User: A phenylalanine on a strand of ribosome-binding factor A from Magnetococcus marinus meets two helices of my 69-residue minibinder. How does the interface fit around it?

Target: MTIRTERVGNAIRKEVASMLTRGEIKDPRLGGFVNIQEVRVSPDLSYAKVYYTVFGESDQAGVADAWQRASGFLRNVIAKRLKLRHAPELRFELDHVADYSKRIDELLNGLEIPPADDSDETH

Starting binder: SFLENAFKFIDSVKASRELETKAKYLNALLNNREVIEDNVSKKDFEEFESRLIEAIASLRRLKAEIEAQ

Predicted complex (target, then binder):
Amino acid sequence: MTIRTERVGNAIRKEVASMLTRGEIKDPRLGGFVNIQEVRVSPDLSYAKVYYTVFGESDQAGVADAWQRASGFLRNVIAKRLKLRHAPELRFELDHVADYSKRIDELLNGLEIPPADDSDETH
Amino acid sequence: SFLENAFKFIDSVKASRELETKAKYLNALLNNREVIEDNVSKKDFEEFESRLIEAIASLRRLKAEIEAQ
Repeated sequence: MTIRTERVGNAIRKEVASMLTRGEIKDPRLGGFVNIQEVRVSPDLSYAKVYYTVFGESDQAGVADAWQRASGFLRNVIAKRLKLRHAPELRFELDHVADYSKRIDELLNGLEIPPADDSDETH
Repeated sequence: SFLENAFKFIDSVKASRELETKAKYLNALLNNREVIEDNVSKKDFEEFESRLIEAIASLRRLKAEIEAQ
């Protein structure tokens, strides 16, 4: 992965996540809390894999279909907003990360925020 | 809205007795922190941050409970 493809991937991740937050994606199947975990752009910039997770009682098949139906719209918006001559084709994949429990220490250490234990003085 | 559903998932983090579920939700909330800050009102972001701190505390407590078993 080059610096350019990593930079483009991060920009796409932030833009899609921002569009979700602002309600710019009208499909109600994407109206729940959806996390854009990572975007990996192909070396030739022809396509980008968008890894997402969904939460709660969501229709995973319906969400996948909603992404497919929105992909052309999203590609056009991304091309305009990121000033790309040709935006990569967006391919949405459900993120199946199963080992969040193994990553808890990394997650917590990255924060450096131990709020609850400090507030319980009598312990 | 997106923010309302994020608050519902914070409640799920606080209520869950499953470490994997809490960690998954917390990772998603943290991954969206900057984006939410950039796209919502200051008041709404401050409320999101307050609830995020509670979710972190809930995860730390559950992790400590499991490790003590």

Reply: That is target F55, which lies beside F33 against binder helices 1 and 2. Helices 2 and 3 cover the target helix carrying Y100 and I104. Every structure and outcome here is computed, and none comes from an assay.

User: Binder F9 rests on target F33 and F55, and binder E34 forms a salt bridge with target K14. Is predicted binding lost with F9Y+E34K?

Reply: Yes, it declines sharply, and the mutant has no reliable pose. A buried hydroxyl or repulsion from K14 could be responsible, but the two mutations cannot be separated.

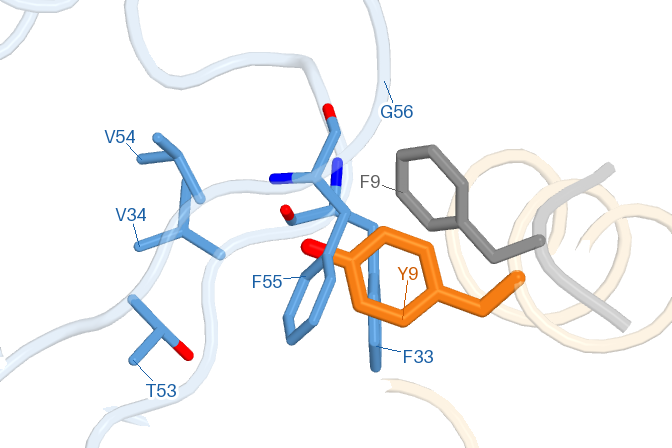
F9Y overlaid on the earlier pose near target F33 and F55, with the old side chain gray, the new one orange and target residues blue. Here and below, any dashes link polar atoms that lie close in one sampled model; the discussion ignores those that don't recur across predictions.

User: Binder L59 touches target I104. Does L59Y bind better or worse?

Reply: Better; predicted binding improves, making this the current lead. The tyrosine contacts target I104 and L108 and hydrogen-bonds to D105 and the S101 backbone. It probably suits a hydrophobic patch with a polar rim.

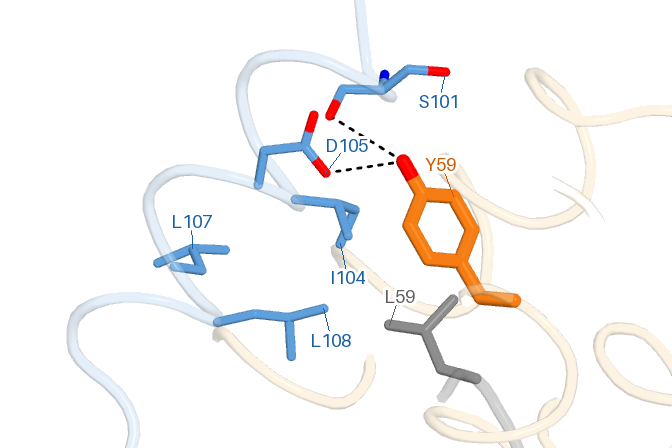
L59Y with target S101, I104, D105 and L108.

User: Binder K24 lies against target F55 and Y100 and hydrogen-bonds to the V54 backbone, while binder L26 touches target I104. Does K24R+L26E reduce the hold?

Reply: Yes, the modelled hold is reduced. Arginine keeps both aromatic contacts but loses the hydrogen bond, and glutamate only grazes I104. Either the lost bond or a charge beside a hydrophobic surface may be the cost.

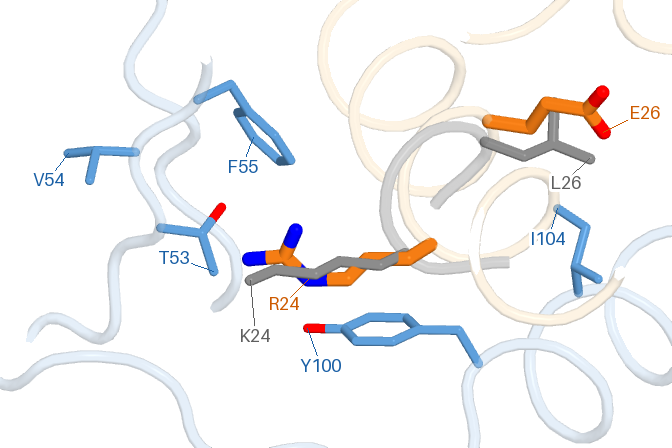
K24R+L26E with target V54, F55, Y100 and I104.

User: Binder K63 forms a salt bridge with target D105. Is binding lost with K63H?

Reply: No, it is predicted to be preserved. Histidine hydrogen-bonds to D105, which may compensate for the bridge. The current lead keeps K63.

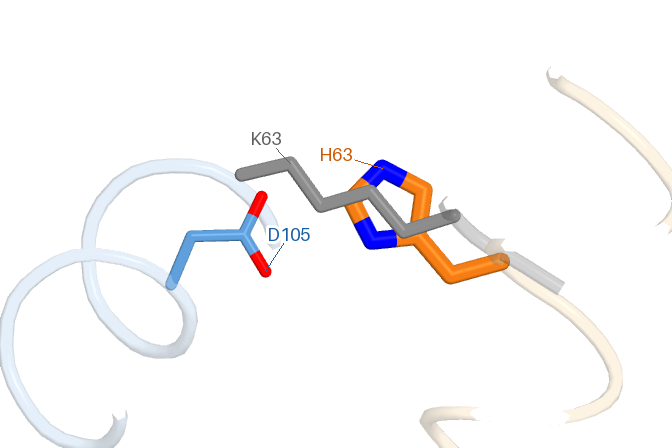
K63H with target D105.

User: Binder N31 makes a backbone hydrogen bond to target R13. Is N31Q better or worse?

Reply: Neither, predicted binding is about the same, so N31 stays. Glutamine bonds to target N35 and Q37 instead, apparently an even trade.

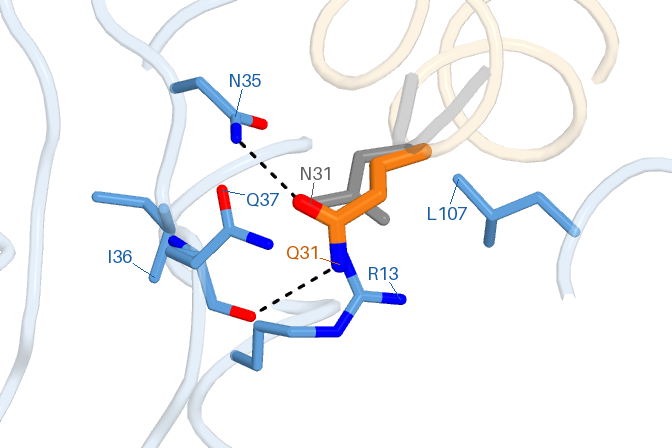
N31Q with target R13, N35 and Q37.

User: Binder E20 hydrogen-bonds to target Y100 and S101, close to the like-charged D99, and binder E34 pairs with target K14. Does E20R+E34R weaken the hold?

Reply: Yes, the predicted hold is far weaker, and no dependable pose emerges. Reversing both charges may disrupt those bonds. Both mutants with a positive residue at binder position 34 fare badly, though neither isolates it.

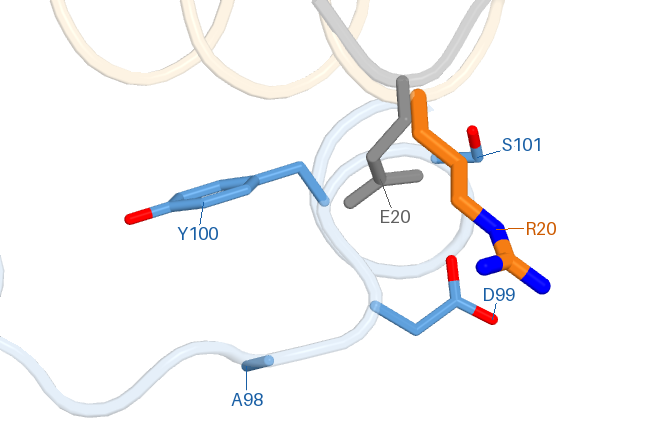
E20R overlaid on the earlier pose near target D99, Y100 and S101.

User: Binder Y25 leans on target F55. Is binding lost with Y25M?

Reply: No, a gain is predicted, and Y25M joins the current lead. Methionine still touches F55, and binder K24 picks up target T53. A flexible side chain may settle against the ring more easily than another aromatic does.

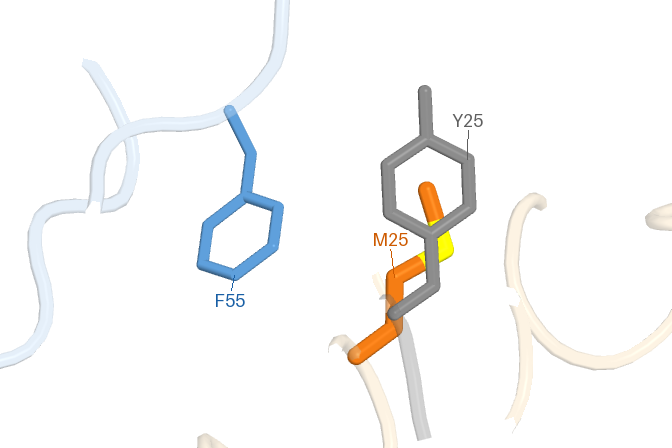
Y25M with target F55.

User: Binder N27 hydrogen-bonds to target Q37 and touches Y100 and I104. I'm deciding whether to order N27D: better or worse?

Reply: Much worse; computed binding drops steeply. Aspartate keeps those contacts and adds a salt bridge with target R103, so the contacts don't explain the result. The cost of partly burying a charge is one possibility.

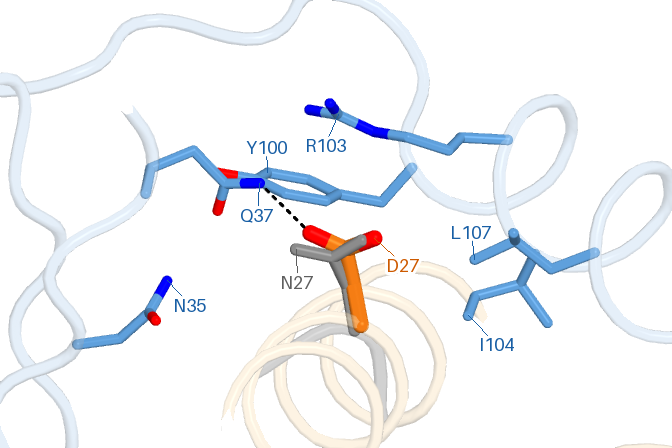
N27D with target Q37, Y100, R103 and I104.

User: Binder E20 sits against target D99, Y100 and S101, and binder A28 against target N35 and F55. Does E20W+A28H loosen the hold?

Reply: Yes, the predicted hold is greatly reduced, and the mutant cannot be placed with confidence. Both mutations add bulk, so either might crowd the interface.

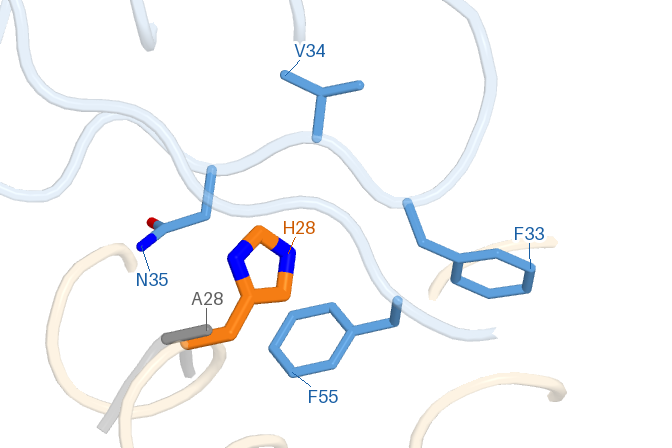
A28H with target F33, N35 and F55.

User: Binder F9 contacts target F33 and F55. Is binding lost with F9W?

Reply: Yes, modelled binding declines. Tryptophan touches the same two rings, so the contacts offer no explanation, though it may be too large to fit comfortably.

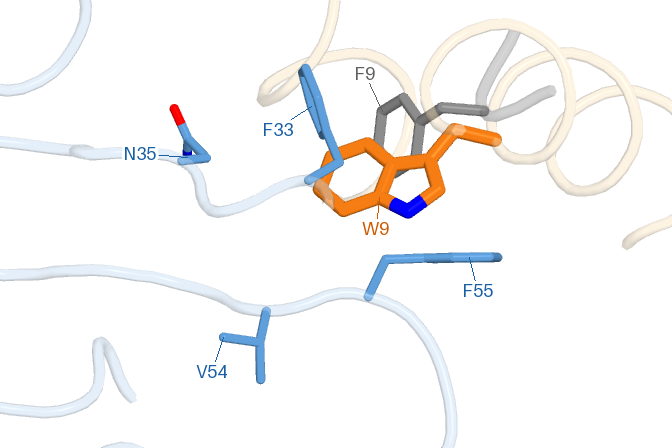
F9W with target F33 and F55.

User: Is E20W alone better or worse, given the glutamate's hydrogen bonds to target Y100 and S101?

Reply: Neither, the prediction is about the same, and the current lead stands. Tryptophan only brushes target A98, D99 and S101, so relief from D99's charge may offset the lost bonds. This points to A28H, alone or in combination, as the liability in E20W+A28H.

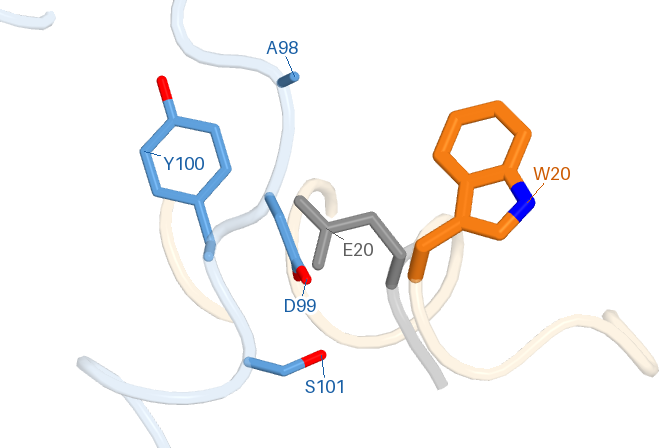
E20W with target A98, D99, Y100 and S101.

User: Binder F2 touches target T21 and F33. Does F2I reduce the hold?

Reply: No, the computed hold is essentially unaffected. Isoleucine keeps only T21, suggesting that this ring's contact with F33 is dispensable. The mutation is not carried forward.

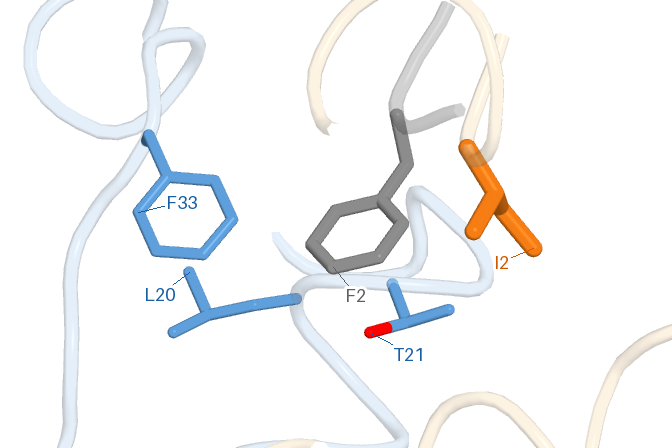
F2I with target L20, T21 and F33.

User: Binder V35 nestles against target K14, A17 and S18. Is binding lost with V35F?

Reply: Yes, binding is expected to decline. Phenylalanine keeps K14 and A17 but loses S18, and binder N39 loses its hydrogen bond to that serine. The ring may push the helices apart.

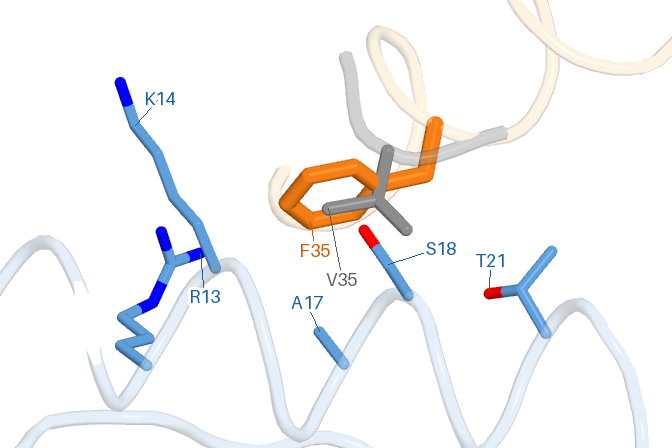
V35F with target K14, A17 and S18.

User: Binder I53 contacts target I113 and A116. Does I53R bind better or worse?

Reply: Neither, it is modelled as about the same, so I53 stays. Arginine merely skims target I113, P114 and A116, which suggests that this loop contact contributes little.

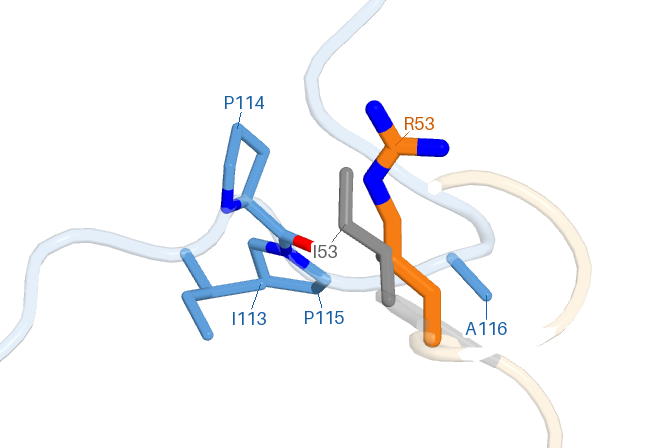
I53R with target I113, P114 and A116.

User: Binder F9 meets target F33 and F55, and binder E20 still bonds to target Y100 and S101 beside D99. Does F9V+E20F weaken the hold?

Reply: No, the predicted hold becomes far firmer, and this mutant is now the current lead. Valine keeps both aromatic contacts, while phenylalanine lies against target A98 and Y100. Less crowding at position 9 and a ring replacing a repelled charge at 20 could both help, but neither mutation is tested alone.

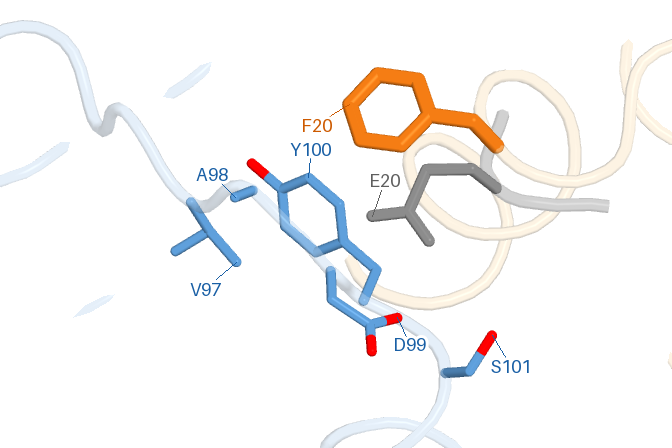
E20F with target A98, D99 and Y100.

User: Binder E49 has no consistent contact with the target. Is binding lost with E49F?

Reply: No, predicted binding is preserved, and the current lead is unchanged. Phenylalanine reaches target I113, but the bonds from binder N31 and E34 to target R13 and K14 disappear, perhaps cancelling any gain.

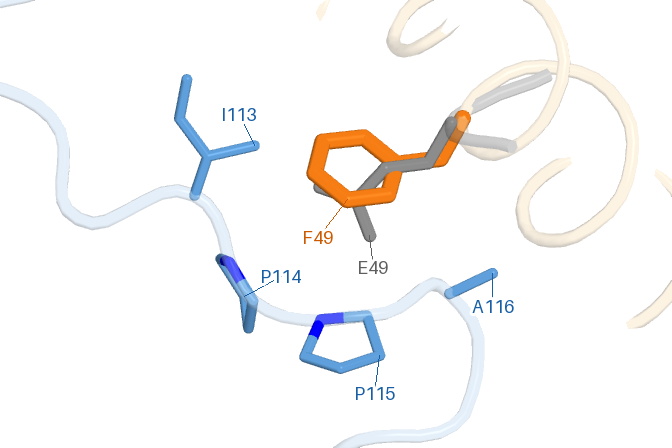
E49F with target I113, P114 and P115.

User: Binder M25 rests on target F55. Is M25F better or worse?

Reply: Worse; predicted binding drops. Phenylalanine also touches F55, so the contact alone doesn't explain it, although binder L29 loses target F33. Methionine outperforms both aromatics here, plausibly through its flexibility.

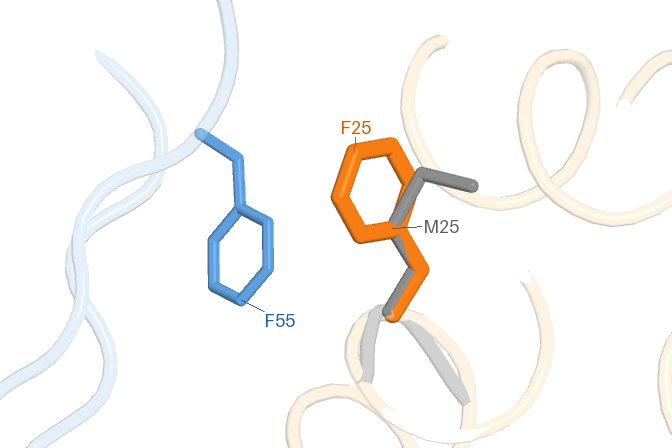
M25F with target F55.

User: Which design ranks best overall?

Reply: The one carrying F9V+E20F+Y25M+L59Y, which has a confidently modelled interface and is predicted to bind far better than the start.

Final binder: SFLENAFKVIDSVKASRELFTKAKMLNALLNNREVIEDNVSKKDFEEFESRLIEAIASYRRLKAEIEAQ

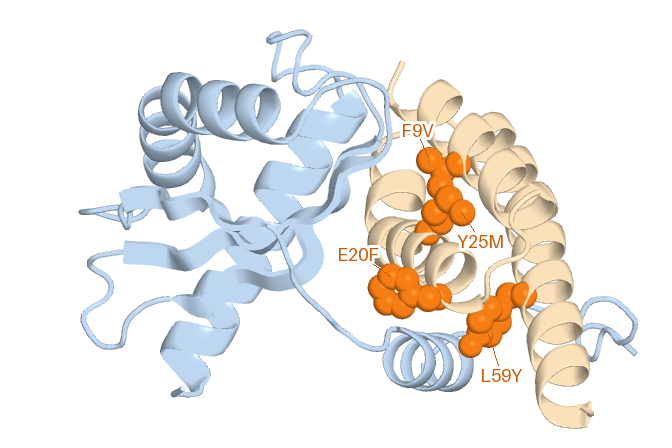
The final complex, with the target pale blue, the binder pale orange and the side chains of F9V+E20F+Y25M+L59Y as orange spheres.

User: What does this target want from a binder?

Reply: The predictions favor compact or flexible hydrophobic side chains against target F33 and F55: methionine at binder position 25, probably alanine at 28, and valine at 9, whose support comes only in combination with phenylalanine at 20. Along the target's Y100 and I104 helix they favor rings, namely that phenylalanine and a tyrosine at 59 that can both pack and hydrogen-bond. Binder N27, N31, N32 and N39 supply neutral hydrogen bonds, and binder E34 pairs with target K14. Positions 2, 31, 49, 53 and 63 of the binder tolerate the mutations tried, without gain.

The predictions argue against tryptophan at binder position 9, aromatics at 25, aspartate at 27 and phenylalanine at 35. Histidine at 28, a positive charge at 34 and K24R+L26E also look worth avoiding, though that evidence comes from double mutants.